Designing a minibinder against a MarR family regulator

The target is a MarR family transcriptional regulator from Bacillota, possibly a single domain of it. The site is mostly helical and mixes aromatic, polar and charged side chains.

Target sequence: MFRTFSYACTVLYRRFSHYTSGRLNQWGLSFGTLFFVIYVGKHPGCTQSELTAALHLDWGHSQRTVLKLVESGFLHREKDGRAYRLTLSEKGQQAFAASHQVFFDWDEQALANLTPDERTQLVNLLYKALGRGPRPGPL

Starting binder, 73 residues: DEEEEVEALFAALARVYSEEEVRRLRDAFRRRGYSPRREAYVLEGLLLASQSPGASEAQRRRLLKAFRAFLSN

The binder initially sets its third and fourth helices against the target stretch from E90 to D105. All structures here are modeled, and every statement about binding is a prediction drawn from them rather than a measurement. Each mutant is made from, and compared with, the best design so far. Substitutions are always in the binder, and target residues are identified as such.

1. Problem: What happens with R38H in helix 3 and F70Y in helix 4? Solution: Predicted affinity falls sharply. In the starting design, R38 rests on target F104 and forms a salt bridge with target D105, while F70 lies among target R23, A98, Q101 and V102. The mutant cannot be placed reliably. Histidine may miss the salt bridge, or the added hydroxyl may fit poorly, but the two effects cannot be separated.

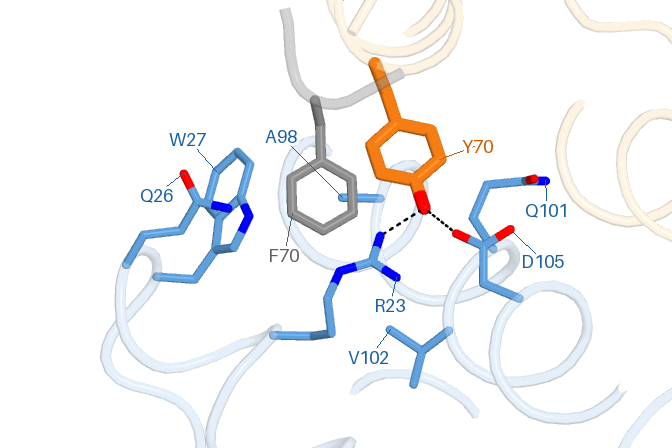
F70Y near target R23, A98, Q101 and V102, with the old side chain gray, the new one orange and target residues blue. The close-ups each come from a single predicted structure, whose polar contacts are dashed; the description keeps to bonds found in a majority of the models.

2. Problem: How does the binder fare with R38N, S52T and F67Y? Solution: It scores far below the starting design, with no dependable binding geometry. Asparagine lacks the charge that pairs R38 with target D105. The other substitutions alter loop residue S52, which hydrogen bonds to target Q93, and F67 of helix 4, which covers target A97. Any of them could contribute.

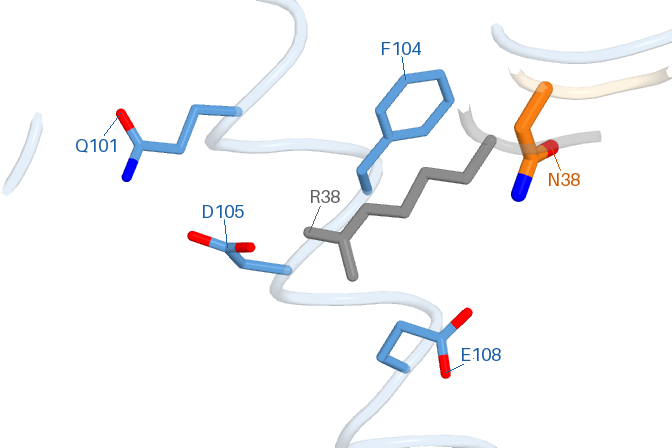
R38N beside target Q101, F104 and D105.

3. Problem: What does A66I do in helix 4? Solution: Predicted affinity is lower. A66 sits against target Q94, and with isoleucine there the binder's placement becomes uncertain. A branched side chain plausibly needs more room than this contact allows.

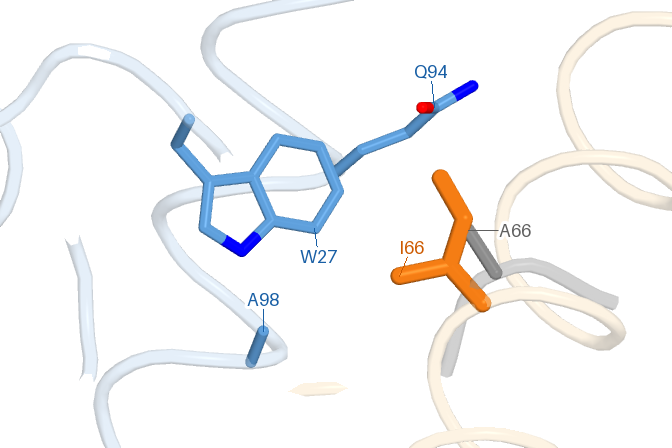
A66I laid onto the earlier design's pose, near target W27, Q94 and A98.

4. Problem: What follows from exchanging one ring for another in helix 3, with Y41H? Solution: Predicted affinity falls. Tyrosine lies against both target H100 and F104, whereas histidine keeps only the F104 contact. The smaller ring seems unable to span these residues, which are a helical turn apart.

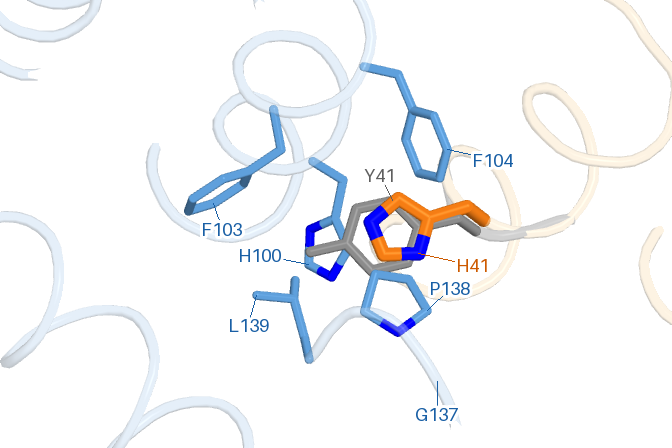
Y41H with target H100, F103 and F104.

5. Problem: Where does R38N combined with R62Y leave the design? Solution: The mutant scores far below the start. The original arginines form salt bridges at opposite ends of the site, R38 with target D105 and R62, in helix 4, with target E90. Both replacements are neutral, which may explain why no trustworthy complex emerges.

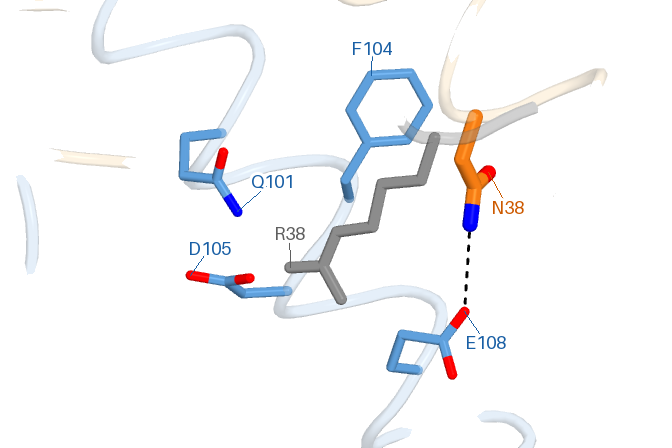
R38N near target F104, D105 and E108.

6. Problem: What is the effect of G45D, A49Q and S52A together? Solution: Predicted affinity is much lower. In helix 3, G45 only grazes target F96, A97 and H100, and A49 leans on target Q93. Aspartate may force a charge against a largely nonpolar patch, while S52A removes a hydroxyl beside target Q93. The model gives no clear arrangement from which to judge each substitution.

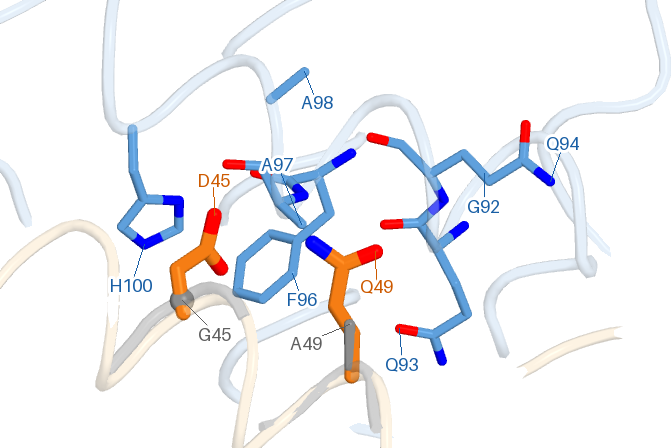
A49Q and G45D laid onto the earlier design's pose, by target Q93, F96, A97 and H100.

7. Problem: How does position 66 respond to a charge, in A66D? Solution: Predicted affinity falls steeply. Where alanine fits against target Q94, aspartate leaves the binder without a settled position. Since isoleucine also lowers the prediction, space is probably limited here, and charge may add a further penalty.

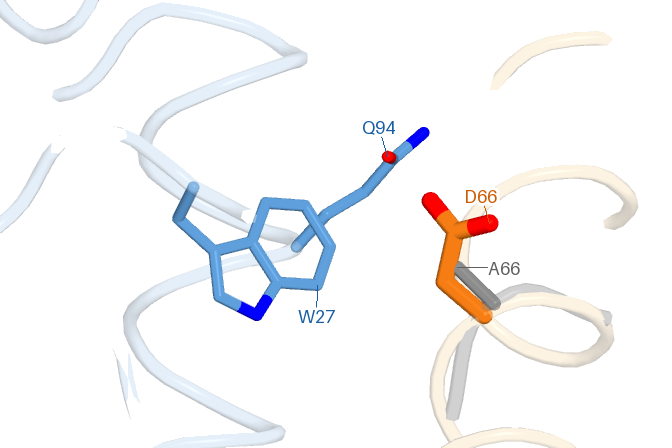
A66D laid onto the earlier design's pose, beside target W27 and Q94.

8. Problem: What comes of pairing A49Q with F70Q? Solution: Predicted affinity rises greatly, and both substitutions are carried forward in the new best design so far. A49 simply rests on target Q93, but Q49 hydrogen bonds to it and to the backbone of target G41, while contacting target G41, L88 and F96. Q70 trades the phenylalanine's packing for contact with target A97 and H100 and hydrogen bonds to target H100 and Q101. The binder also shifts. Its Y34 meets target H100, R38 hydrogen bonds to that histidine, and Y41 reaches target K42. Meanwhile R32 loses its salt bridge to target D105, V42 leaves target Q101, and L48 leaves target F96. Glutamine's reach and its ability to donate and accept hydrogen bonds likely suit both spots, though neither substitution can be credited alone.

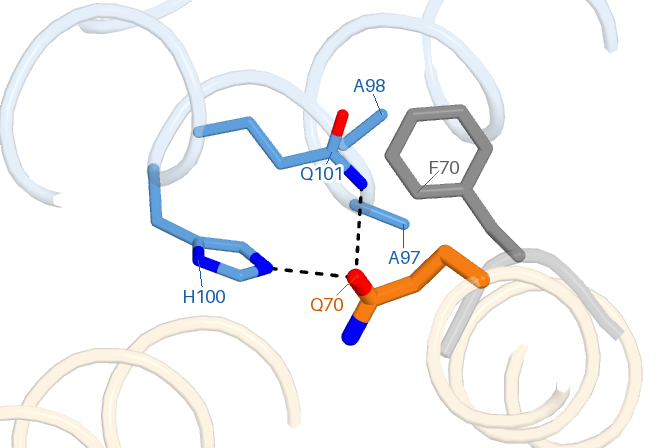
F70Q with the old binder laid onto the new pose, among target A97, A98, H100 and Q101.

9. Problem: What do R38G and R62K do to this design? Solution: The mutant scores far below it and has no reliable docking. Glycine removes the side chain that engages target H100, F104 and D105, and it may also loosen helix 3. R62K keeps its charge at a position now just brushing target E90. That makes R38G the likelier cause, although it is not tested alone.

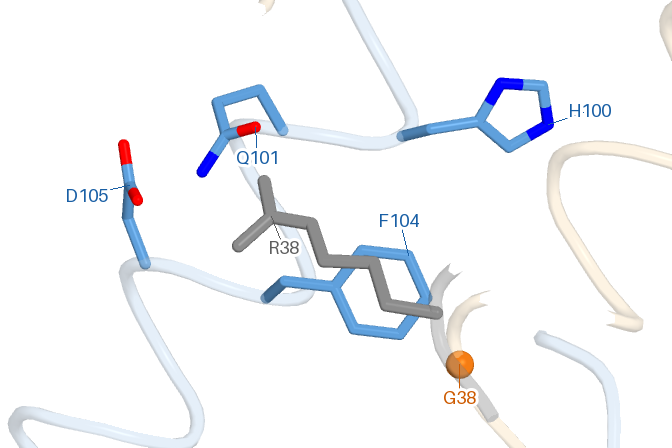
R38G with target H100, Q101, F104 and D105.

10. Problem: How does helix 3 respond to V42L and G45M? Solution: Predicted affinity is lower. L42 touches target H100 as valine does, and M45 lies against target F96 and A97, where glycine hardly reaches F96. Y41 gains a hydrogen bond to target S99, and Q49 settles against target Q93. However, packing is lost between Y41 and target K42, Q49 and target G41, and F67 and target F96. Filling the space at position 45 may come at the expense of its neighbors.

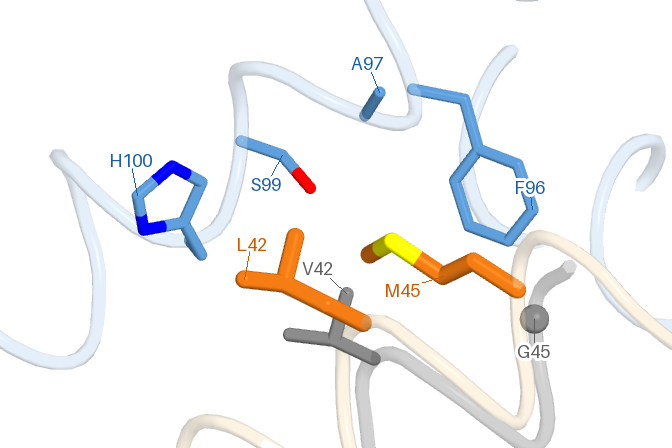
G45M and V42L near target F96, A97, S99 and H100.

11. Problem: What about G45K on its own? Solution: Predicted affinity falls a long way. Glycine sits at the edge of target F96, and with lysine the model finds no convincing complex. A long, positive side chain may crowd that ring or be repelled by nearby target K42.

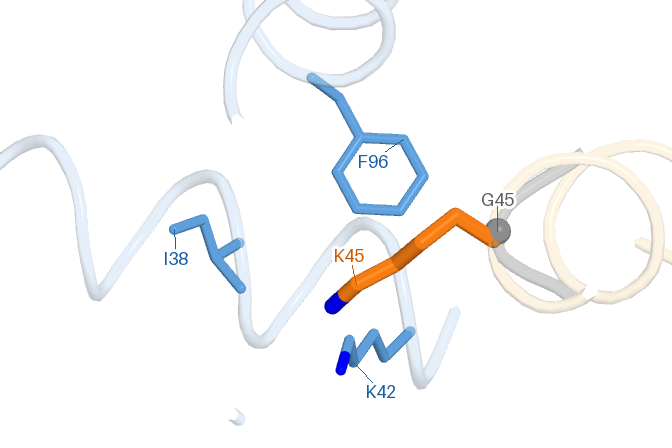
G45K laid onto the earlier design's pose, near target I38, K42 and F96.

12. Problem: How does R62Y fare alone? Solution: It scores far below the best design so far, and its binding mode is unresolved. R62 makes only marginal contact with target E90 in the parent, so the contacts do not explain a loss this large. Longer-range charge attraction or a poor fit for the ring could be involved.

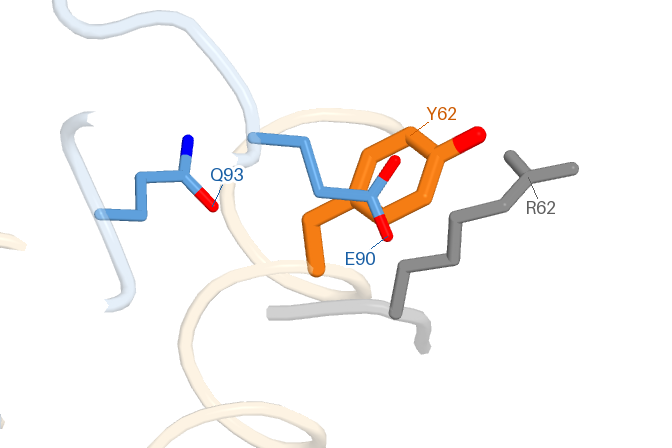
R62Y beside target E90 and Q93.

13. Problem: What is the result of R38E with Y41T? Solution: Predicted affinity is far lower, and the mutant's position is uncertain. Glutamate puts a negative charge where arginine pairs with target D105, probably causing repulsion. Threonine is also likely too short to replace a tyrosine that spreads across target K42, H100, F104 and P138.

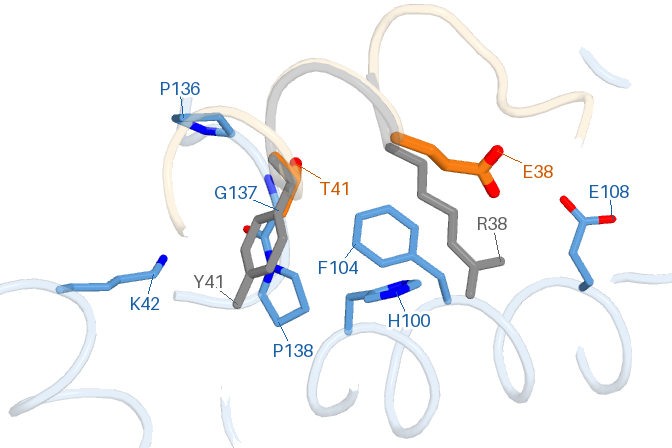
Y41T and R38E laid onto the earlier design's pose, with target K42, H100, F104 and P138.

14. Problem: What changes with R38V and L48W, both in helix 3? Solution: Predicted affinity falls heavily, and the binder sits differently on the target. V38 merely skims target F96, A97, H100 and F104, without the arginine's hydrogen bond or salt bridge. W48 lies against target R135, whereas L48 contacts target K42. Either the loss of an anchor or the bulky new ring could drive the rearrangement.

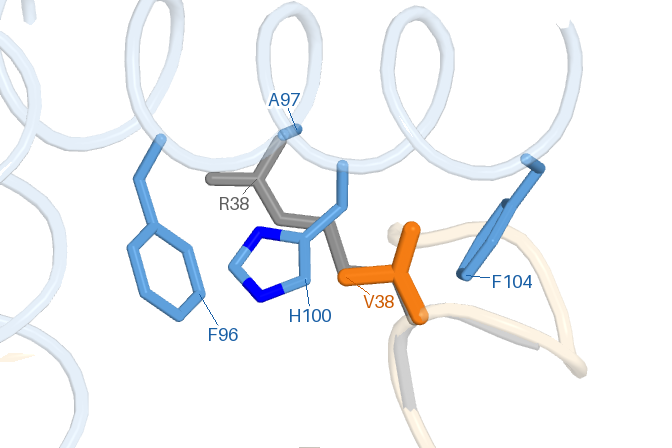
R38V with the old binder laid onto the new pose, near target F96, A97, H100 and F104.

15. Problem: What does one extra carbon do, in V42I? Solution: Predicted affinity rises, and I42 joins the best design so far. Like valine, isoleucine rests on target H100. Next to it, Y41 gains a hydrogen bond to target S99 and gives up its contact with target K42. Isoleucine keeps valine's branching near the backbone, and its extra bulk may refine the local fit. The same hydrogen bond appears in mutant 10, so it does not guarantee a gain.

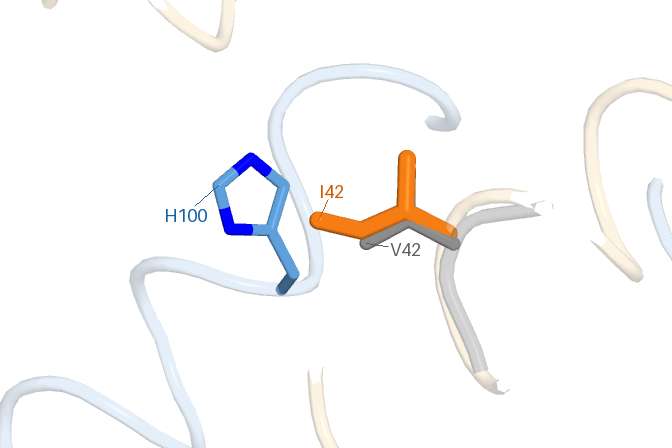
V42I against target H100.

16. Problem: How do I42T, G45D and Q70P compare with that design? Solution: The mutant scores far below it, with no well-defined complex. Threonine makes the contact with target H100 more polar, and aspartate brings a charge toward target F96. Q70 now lies on target A97 and A98 and hydrogen bonds to target Q101 through both backbone and side chain. Proline lacks that side-chain amide and may distort helix 4, so all three substitutions are plausible causes.

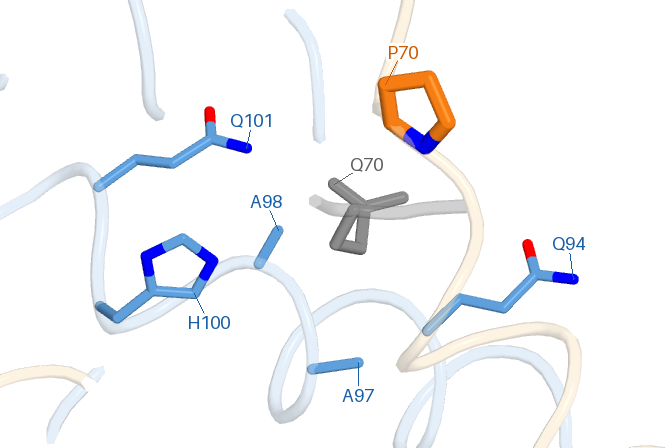
Q70P laid onto the earlier design's pose, by target A97, A98, H100 and Q101.

17. Problem: What happens when helix 3 carries R37F and Q49R? Solution: Predicted affinity is much lower, and the model cannot place the binder with confidence. In the parent, R37 contacts target F104 and P136. Q49 fits against target L88 and F96 while hydrogen bonding to target Q93 and the target G41 backbone. Arginine is longer, charged and unable to accept hydrogen bonds with its side chain, so it may not suit this niche. R37F could share the blame.

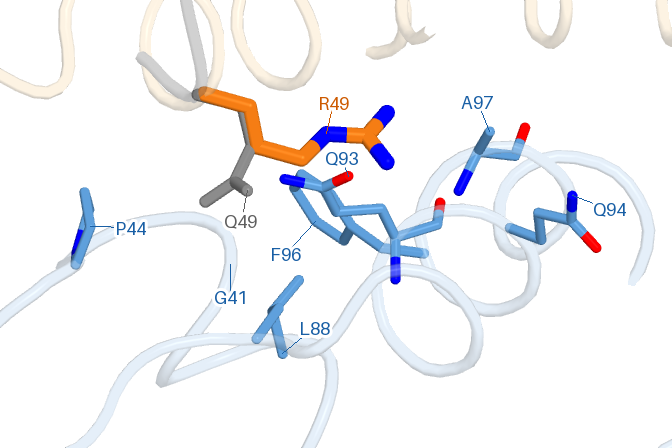
Q49R laid onto the earlier design's pose, among target G41, L88, Q93 and F96.

18. Problem: What is the combined effect of R37E, L48I and Q70S? Solution: Predicted affinity is higher, and all three substitutions are kept. S70 stays against target A97 and A98 and retains the hydrogen bond from its own backbone to target Q101. It loses glutamine's side-chain bond to that residue but bonds to target H100 and the target A97 backbone. I48 touches target P44 as well as K42. E37 leaves target P136 and scarcely meets target F104, while E5 in helix 1 gains a salt bridge with target R135. Y41 loses target P138, and Q49 loses target L88. The short hydroxyl may fit the target helix closely, and reversing the charge at position 37 may draw target R135 nearer, but the individual contributions are unknown.

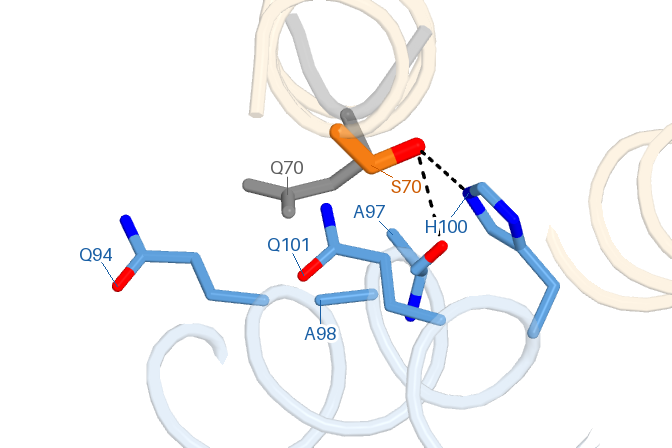
Q70S with target A97, A98, H100 and Q101.

19. Problem: What do L64I, L71V and N73Q do near the binder's C terminus? Solution: Predicted affinity is about unchanged, and the substitutions are not adopted. Position 64 has no consistent target contact with either side chain, and position 71 only brushes target H100 in both forms. N73Q gives up a faint touch on target Q101. These conservative changes probably lie too far out on the interface's edge to matter.

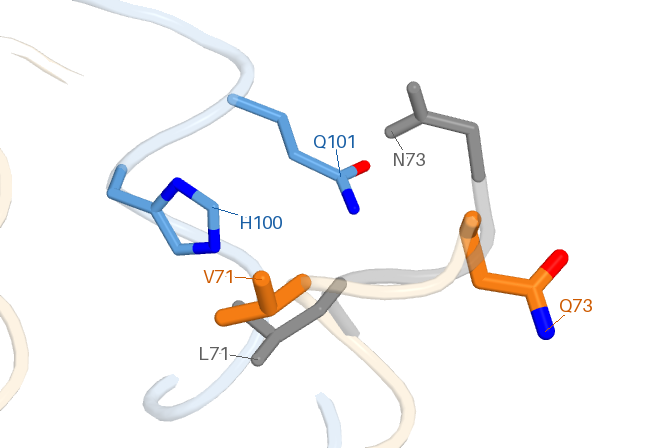
L71V and N73Q near target H100 and Q101.

The best design overall is mutant 18, which differs from the start by R37E, V42I, L48I, A49Q and F70S. Its predicted affinity is far higher than the starting design's, and its interface is modeled with confidence.

Final sequence: DEEEEVEALFAALARVYSEEEVRRLRDAFRRRGYSPEREAYILEGLLIQSQSPGASEAQRRRLLKAFRASLSN

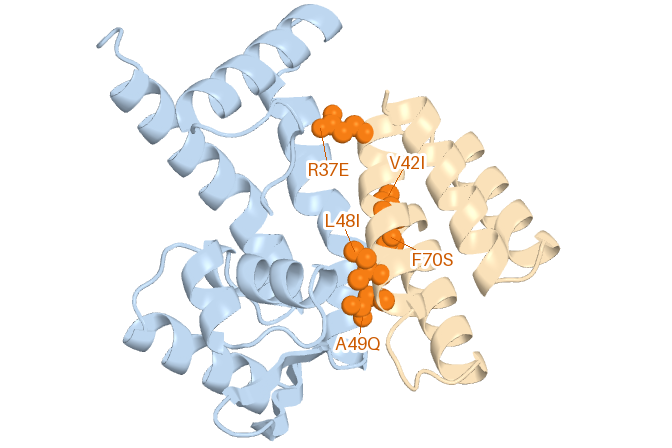
The whole final complex, with the target pale blue, the binder pale orange and side chains that differ from the start as orange spheres.

The predictions favor a binder that covers target F96, A97, H100 and F104 and surrounds that packing with polar contacts. They favor an arginine at each end of the site, R38 for target D105 and R62 for target E90. Between these, Y41 supplies a ring large enough to span target H100 and F104, and the branched, nonpolar I42 joins Y34 on target H100. F67 covers target F96 and A97, L63 meets target Q93, and I48 reaches target K42 and P44. The higher-scoring combinations use neutral hydrogen-bonding side chains at two positions: glutamine at 49, linking target G41 and Q93, and serine or glutamine at 70, beside target A97, H100 and Q101. E5 adds an outlying salt bridge to target R135.

The predictions argue against larger or charged residues at binder positions 45 and 66, a smaller ring at 41, and tyrosine at 62. Every mutant that replaces R38 scores far lower, as do those with arginine at 49 or proline at 70, although each of these is tested only alongside other substitutions.